# A minibinder against Vibrio parahaemolyticus serine acetyltransferase

The target was serine acetyltransferase from Vibrio parahaemolyticus.

Target sequence: MDIQLLYWFRDHKFKRSTSFQQDKIFYKFNCDINRHTNIHHTVVFPHPVGIVIGSGVTVCENAIIHQNVTLGMKYNENKDFGVIIGAGTRICANSVIVGNVTIGKNCIIGANSIITKDVPDNTVVVGANKIIEKN

Starting binder sequence: SEEEELEADARLMRTMALMLIHVVMEEIKTEEDRERFQKAVDAVKGASAEEQEDAYFDFLETMYDILKGQEERAQQ

Predicted starting complex, target first:
Amino acid sequence: MDIQLLYWFRDHKFKRSTSFQQDKIFYKFNCDINRHTNIHHTVVFPHPVGIVIGSGVTVCENAIIHQNVTLGMKYNENKDFGVIIGAGTRICANSVIVGNVTIGKNCIIGANSIITKDVPDNTVVVGANKIIEKN
Amino acid sequence: SEEEELEADARLMRTMALMLIHVVMEEIKTEEDRERFQKAVDAVKGASAEEQEDAYFDFLETMYDILKGQEERAQQ
């Protein structure tokens, strides 16, 4: 635990119902989580650093979201569905999932993956999602 | 509306707590303190929108008390 974060809690009494205190905690972890997301309470963040979760993203039960993961982007009026992460799926470190993408249940998205297309249930993805690059 | 703002704030507070659970649990050294923290975790996960603010701040205070106590003992 960062010692400076501990001192920050000691010196501050959080104002109730104020988003600015919540933003300060997210800034300490370099995370940006949109208020309009649906994250199931069983989701685990082993290393809550550098995570971005955009508006409209859904993360289903028992999913695991590692550090430096990006799910979706800033709100885009032309793409209203957002990213859906299926139950039990693990999104490994430094992966980027963008677009109207559904990741199925019980998947493993390998570290440093770039995902722009749907992934079926029970699938292991490594590296870039090459289905898009049909040559 | 005020109800929509309450629900959005409650969801965000719950998410913020979720992001801390695993990291904090790994730092706790005694089973007694793990049980204390787990109760605060359960409260945040189960709180209604109206209850979430109180549950969230209790979670933060519990976390602080545990970690501060451990730090003080480690400096002895």
């Amino acid at each position: 635990m960062d010692i400076q974060l501990l001192y920050w809690f000691r010196d501050h009494k959080f104002k109730r119902s104020t988003s600015f205190q919540q933003d300060k905690i997210f800034y300490k972890f370099n995370c940006d989580i949109n208020r309009h997301t649906n994250i199931h309470h069983t989701v685990v963040f082993p290393h809550p650093v550098g995570i971005v979760i955009g508006s409209g993203v859904t993360v289903c039960e028992n999913a695991i979201i590692h550090q430096n993961v990006t799910l979706g982007m800033k709100y885009n009026e032309n793409k209203d569905f957002g990213v859906i992460i299926g139950a039990g799926t693990r999104i490994c470190a430094n992966s980027v999932i963008v677009g109207n993408v559904t990741i199925g249940k019980n998947c493993i998205i390998g570290a440093n993956s770039i995902i722009t297309k749907d992934v079926p249930d029970n699938t292991v993805v490594v590296g870039a999602n090459k289905i898009i690059e049909k040559n | 509306s005020e109800e929509e703002e309450l629900e959005a704030d409650a969801r965000l507070m719950r998410t913020m707590a979720l992001m801390l659970i695993h990291v904090v649990m790994e730092e706790i050294k005694t089973e007694e303190d793990r049980e204390r923290f787990q109760k605060a975790v359960d409260a945040v996960k189960g709180a209604s929108a109206e209850e979430q603010e109180d549950a969230y701040f209790d979670f933060l205070e519990t976390m602080y008390d545990i970690l501060k106590g451990q730090e003080e003992r480690a400096q002895q």

All structures and binding effects described here were computed and would need confirmation by experiment.

## The third helix and the edge of the first

According to the structural model, p.Tyr64Ile/p.Glu71Trp decreased binding relative to the starting design. Binder Tyr64 had rested against target Leu6 and Arg10, and Glu71 against target Ile3. The new design could not be placed reliably, so the fate of these contacts was unclear.

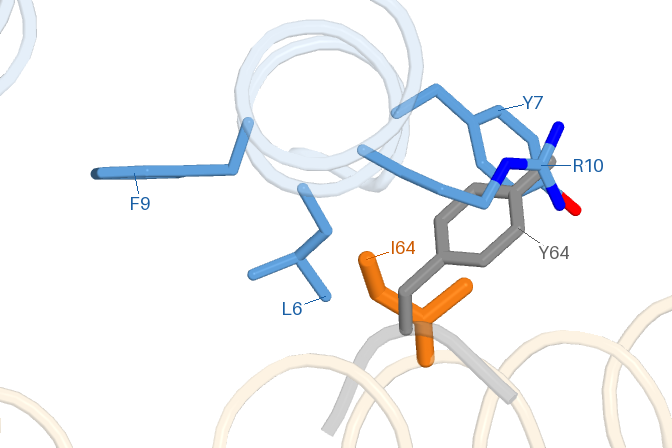
Replacement p.Tyr64Ile is shown with target Leu6, Phe9 and Arg10, with the old side chain gray, the new one orange and target residues blue. Here and below, any dashes link polar atoms that lie close in one sampled model; the text follows the consensus of the predictions, so the two can differ.

Tighter binding was computed for p.Arg11Gln/p.Glu71Leu, which became the best design so far. Binder Arg11 had only grazed target Arg35, Thr37 and Asn38, whereas glutamine hydrogen-bonded to the backbone of target Ile39. Leucine at 71 touched target Leu6 as well as Ile3, plausibly suiting these nonpolar neighbors better than glutamate had. Either replacement could have supplied the gain.

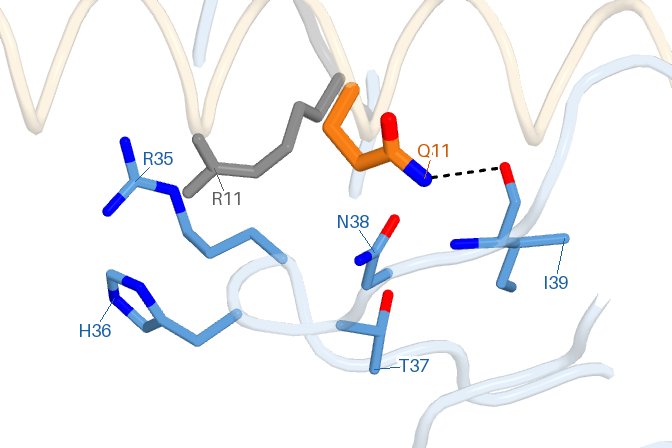
Replacement p.Arg11Gln is shown with target Arg35, Thr37, Asn38 and Ile39.

Predicted affinity for p.Gln11Met/p.Arg14Tyr was severely compromised. No dependable pose emerged, but methionine's side chain could not have reproduced the hydrogen bond from binder Gln11 to target Ile39. The other replacement removed an arginine that had lain against target His41.

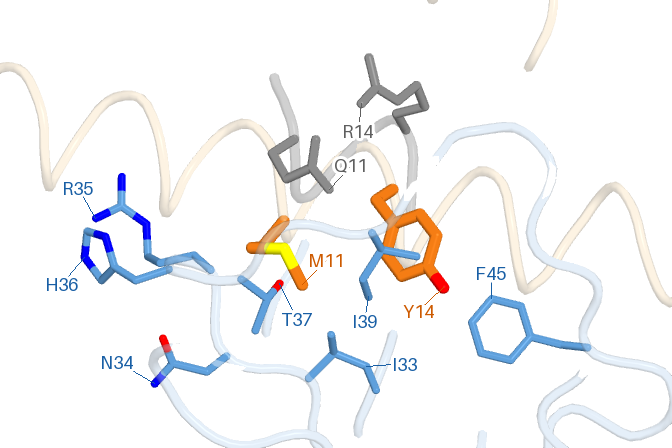
Replacements p.Gln11Met/p.Arg14Tyr are laid onto the earlier design's pose near target Ile33, Arg35, Ile39 and Phe45.

## The first helix and its neighbors

In the model, p.Ala8Lys/p.Leu20Ala greatly decreased binding and left the complex uncertain. Binder Ala8 had sat against target Arg35, where lysine may have introduced crowding and a like charge. Alanine at 20 was probably too short to replace leucine's contacts with target Phe9 and Phe29.

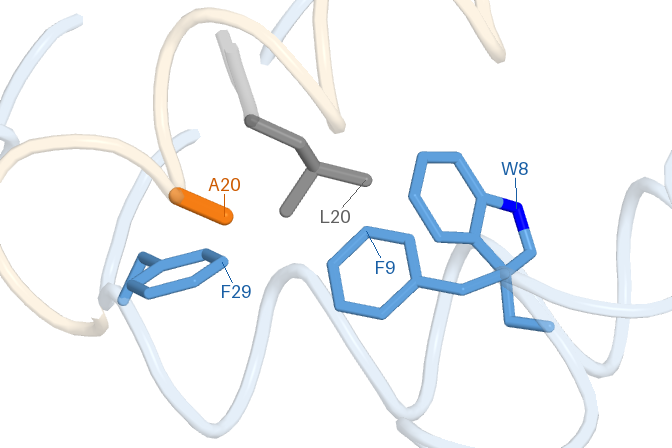
Replacement p.Leu20Ala is shown with target Trp8, Phe9 and Phe29.

Weaker binding was computed for p.Glu5Arg/p.Val23Ile. Binder Glu5 had formed a salt bridge with target Arg35, while arginine found no lasting partner. Isoleucine at 23 kept target Pro48 and added Phe29, and binder Phe57 gained target Lys15, although His22 lost target Val44. The charge reversal was a plausible cause of the decline.

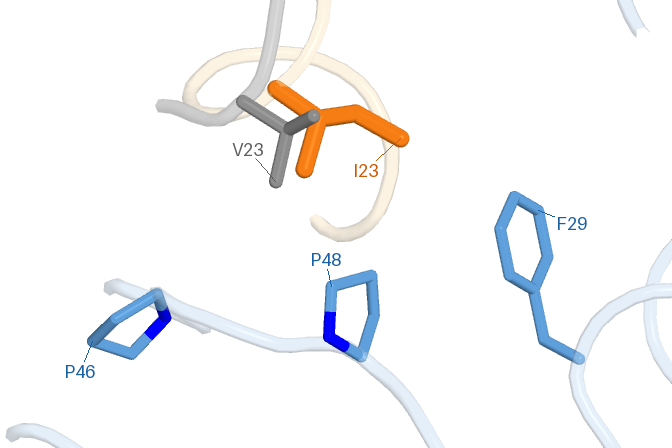
Replacement p.Val23Ile is shown with target Phe29, Pro46 and Pro48.

Expected affinity for p.Ala8Gln/p.Asp9His was reduced, and the pose was unreliable. Both original binder residues had met target Arg35, alanine by packing and aspartate through a salt bridge. Added bulk at 8 or the loss of negative charge at 9 could have been responsible.

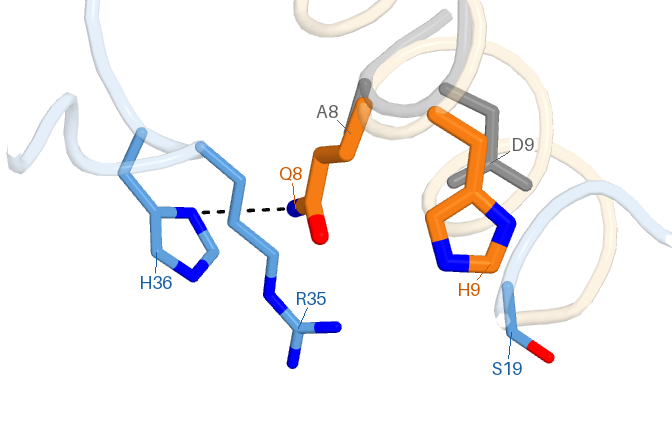
Replacements p.Ala8Gln/p.Asp9His are shown with target Ser19, Arg35 and His36.

## The nonpolar face and its rim

The model indicated that p.Val23Arg/p.Tyr64Met left binding essentially unaffected, and the best design so far was retained. Arginine at 23 touched target Pro48, as valine had. Methionine at 64 kept target Phe9 but gave up tyrosine's contacts with Leu6 and Arg10, while binder Thr15 gained target Ile33. Small gains and losses may have canceled.

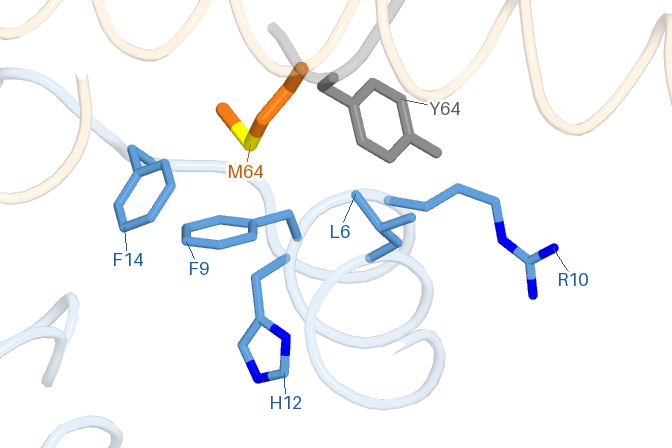
Replacement p.Tyr64Met is shown with target Leu6, Phe9 and Arg10.

Calculations gave weaker binding for p.Met19Val/p.Gln70Arg, without a trustworthy pose. Binder Met19 had reached into a nonpolar cluster of target Phe26, Cys31, Ile33, Phe45 and Pro48, which the shorter valine may have failed to fill. Binder Gln70 had made no persistent contact, though its replacement could not be excluded as a cause.

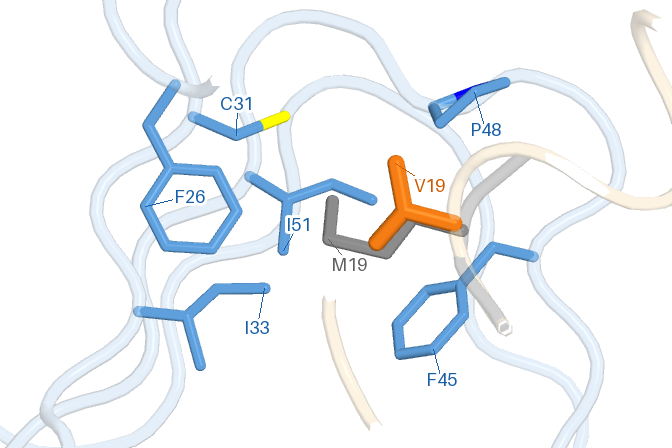
Replacement p.Met19Val is shown with target Phe26, Cys31, Ile33, Phe45 and Pro48.

Predicted affinity for p.His22Pro/p.Glu27Gln improved, making this the best design so far. Binder His22 had leaned on target Val44 and Pro46, whereas proline merely brushed Phe45 and Pro46. Glutamine at 27 lay against target Met1 more fully than glutamate had. Elsewhere, binder Leu12 gained target Thr18, and Glu53 formed a salt bridge with target Arg16. Proline often strains a helix, and its own contacts did not explain the gain.

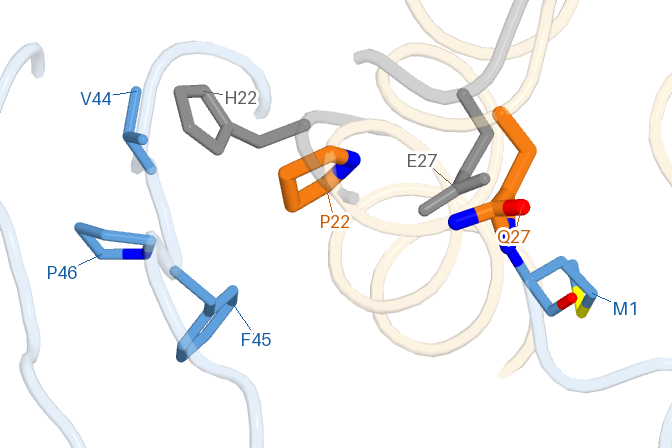
Replacements p.His22Pro/p.Glu27Gln are shown with target Met1, Val44, Phe45 and Pro46.

## Around target Arg16, Gln22 and Arg35

According to the model, p.Leu12Gln/p.Asp54Ser sharply decreased binding. Glutamine at 12 kept target Phe26 and Arg35 and hydrogen-bonded to the Ile33 backbone, but lost leucine's contacts with Thr18 and Gln22. Serine at 54 hardly reached target Arg16, with which aspartate had formed a salt bridge. The new hydrogen bond apparently could not offset the lost packing and charge pairing.

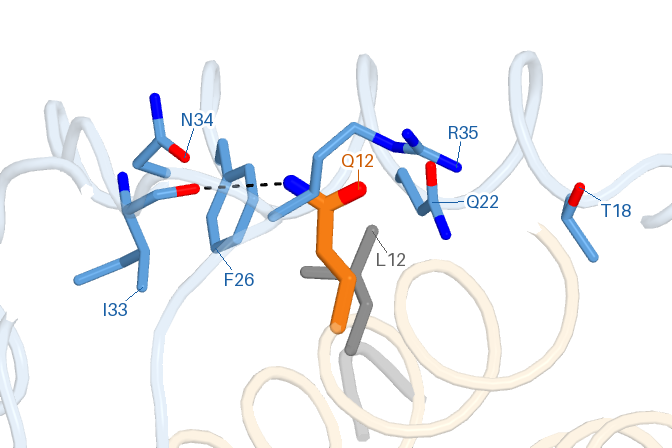
Replacement p.Leu12Gln is shown with target Thr18, Gln22, Phe26, Ile33 and Arg35.

Much weaker binding was computed for p.Glu5Leu/p.Phe57Gly, with no convincing placement on the target. Leucine could not preserve the salt bridge from binder Glu5 to target Arg35. Glycine removed the ring that had covered target Arg16 and Gln21, and may also have loosened the binder's third helix.

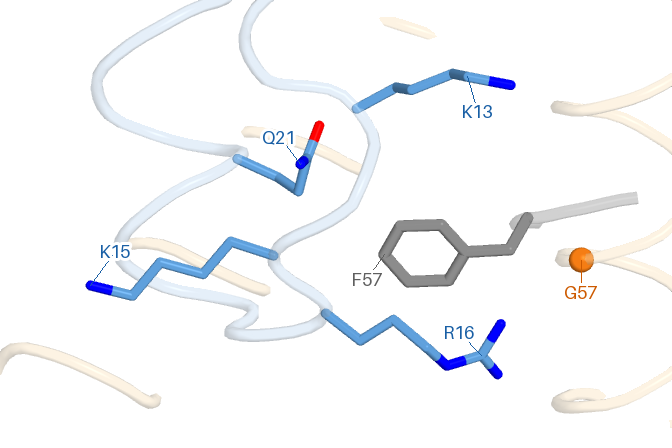
Replacement p.Phe57Gly is laid onto the earlier design's pose near target Lys15, Arg16 and Gln21.

Expected affinity for p.Met16Leu/p.Tyr64Thr fell steeply, and the pose was unresolved. Binder Met16 had fitted among target Gln21, Gln22, Ile25 and Phe26, a space that may have suited a flexible chain better than a branched one. Threonine at 64 probably lacked tyrosine's reach across target Leu6, Phe9 and Arg10.

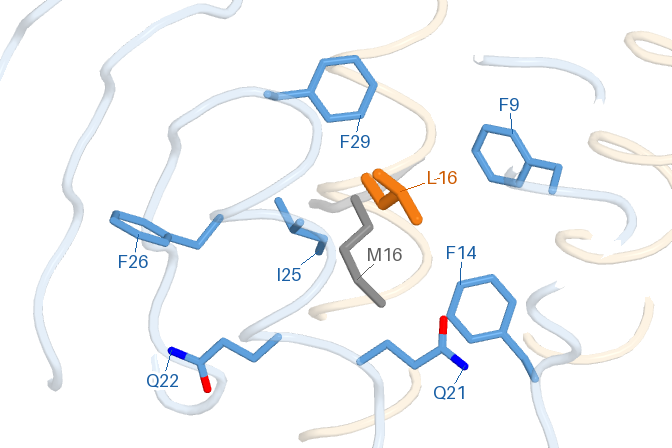
Replacement p.Met16Leu is shown with target Gln21, Gln22, Ile25 and Phe26.

In the model, p.Ala8Leu/p.Asp9Glu greatly decreased binding and gave no reliable complex. Binder Asp9 had touched target Thr18 and paired with Arg35, and glutamate kept that charge on a longer chain. Its length, or leucine's bulk where alanine had met the same arginine, may have spoiled the fit.

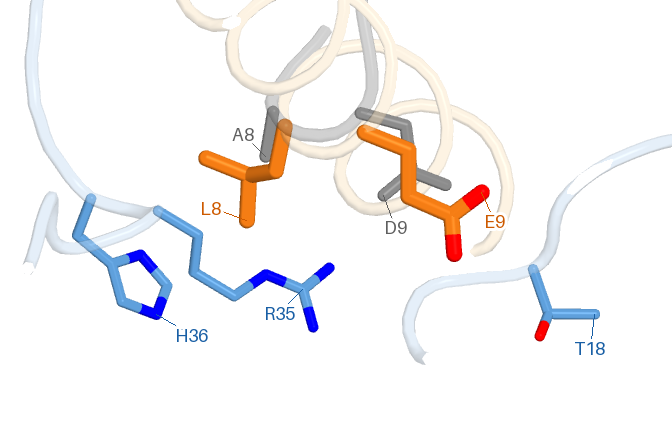
Replacements p.Ala8Leu/p.Asp9Glu are shown with target Thr18, Arg35 and His36.

Far weaker binding was computed for p.Ala8Asp/p.Lys68Phe, again with an uncertain pose. Binder Lys68 had only skimmed target Leu6. Aspartate at 8 offered a charge complementary to target Arg35, yet it fared poorly like the other larger residues tried there. This suggested limited room, although position 8 was never changed alone.

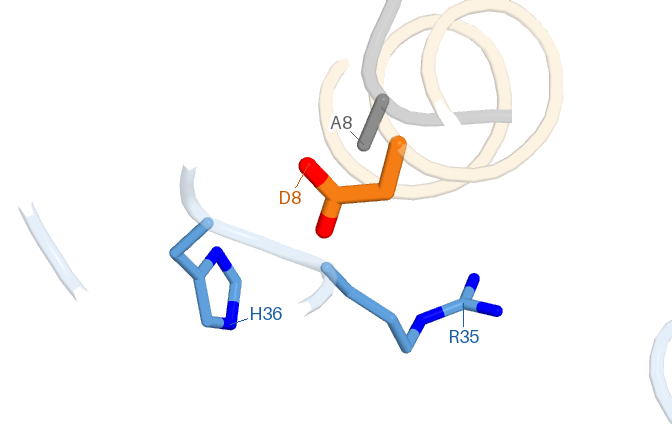
Replacement p.Ala8Asp is shown with target Arg35 and His36.

## The target's aromatic residues

Predicted affinity for p.Met19Leu/p.Leu60Val improved, and this became the best design so far. Leucine at 19 exchanged target Cys31 for Phe29 while keeping Phe26, Ile33, Phe45 and Pro48, so it seemed to have the reach that valine lacked. At binder position 60, contact shifted from target Phe9 to His12. Binder Gln11, Leu20 and Pro22 gained packing against target Ile39, Ile25 and Pro48, respectively, while Glu53 lost its salt bridge to target Arg16. Broader nonpolar contact may have outweighed that loss.

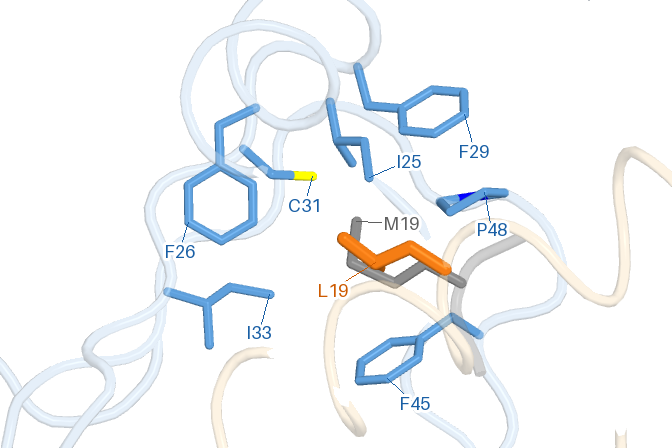
Replacement p.Met19Leu is shown with target Phe26, Phe29, Cys31, Ile33, Phe45 and Pro48.

According to the model, p.Thr15Val/p.Tyr64Phe greatly decreased binding. Valine at 15 kept target Ile33 and added Ile39, while phenylalanine at 64 kept target Leu6 and Phe9 but lost Arg10. Binder Val24 and Leu67 both lost target Phe9, and Leu67 also lost Met1. Since the design containing Met64 had tolerated losing Arg10, this wider loss of packing was the likelier explanation.

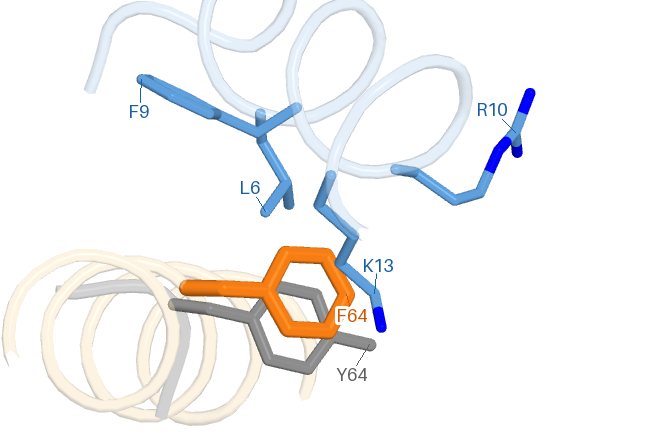
Replacement p.Tyr64Phe is shown with target Leu6, Phe9 and Arg10.

## The interface as a whole

The best design overall carried p.Arg11Gln/p.Met19Leu/p.His22Pro/p.Glu27Gln/p.Leu60Val/p.Glu71Leu. It was predicted to bind far better than the starting design, with a confidently modelled interface.

Final binder sequence: SEEEELEADAQLMRTMALLLIPVVMEQIKTEEDRERFQKAVDAVKGASAEEQEDAYFDFVETMYDILKGQLERAQQ

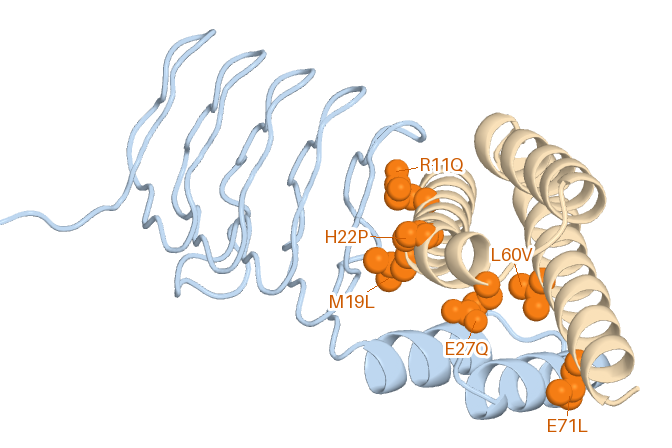
The final complex is shown with the target pale blue, the binder pale orange and side chains that differ from the start as orange spheres.

Because replacements came in pairs, preferences at single positions remained inferences. The predictions favored a nonpolar center, with binder Leu12, Met16, Leu19 and Leu20 covering the target surface around Ile25, Phe26 and Phe29. Along the third helix, they favored binder Phe57 against target Arg16 and Gln21, Tyr64 across target Leu6, Phe9 and Arg10, and Leu71 beside target Ile3 and Leu6.

At the rim, they favored acidic binder residues at 5 and 9 for target Arg35, a small alanine between them at 8, Asp54 for target Arg16, and Gln11 to hydrogen-bond with the target Ile39 backbone. They disfavored designs that enlarged position 8, removed those acidic or hydrogen-bonding groups, or markedly shortened the side chains at 19, 20 or 57. Even conservative replacements at 9, 15, 16 and 64 appeared in designs with large predicted losses.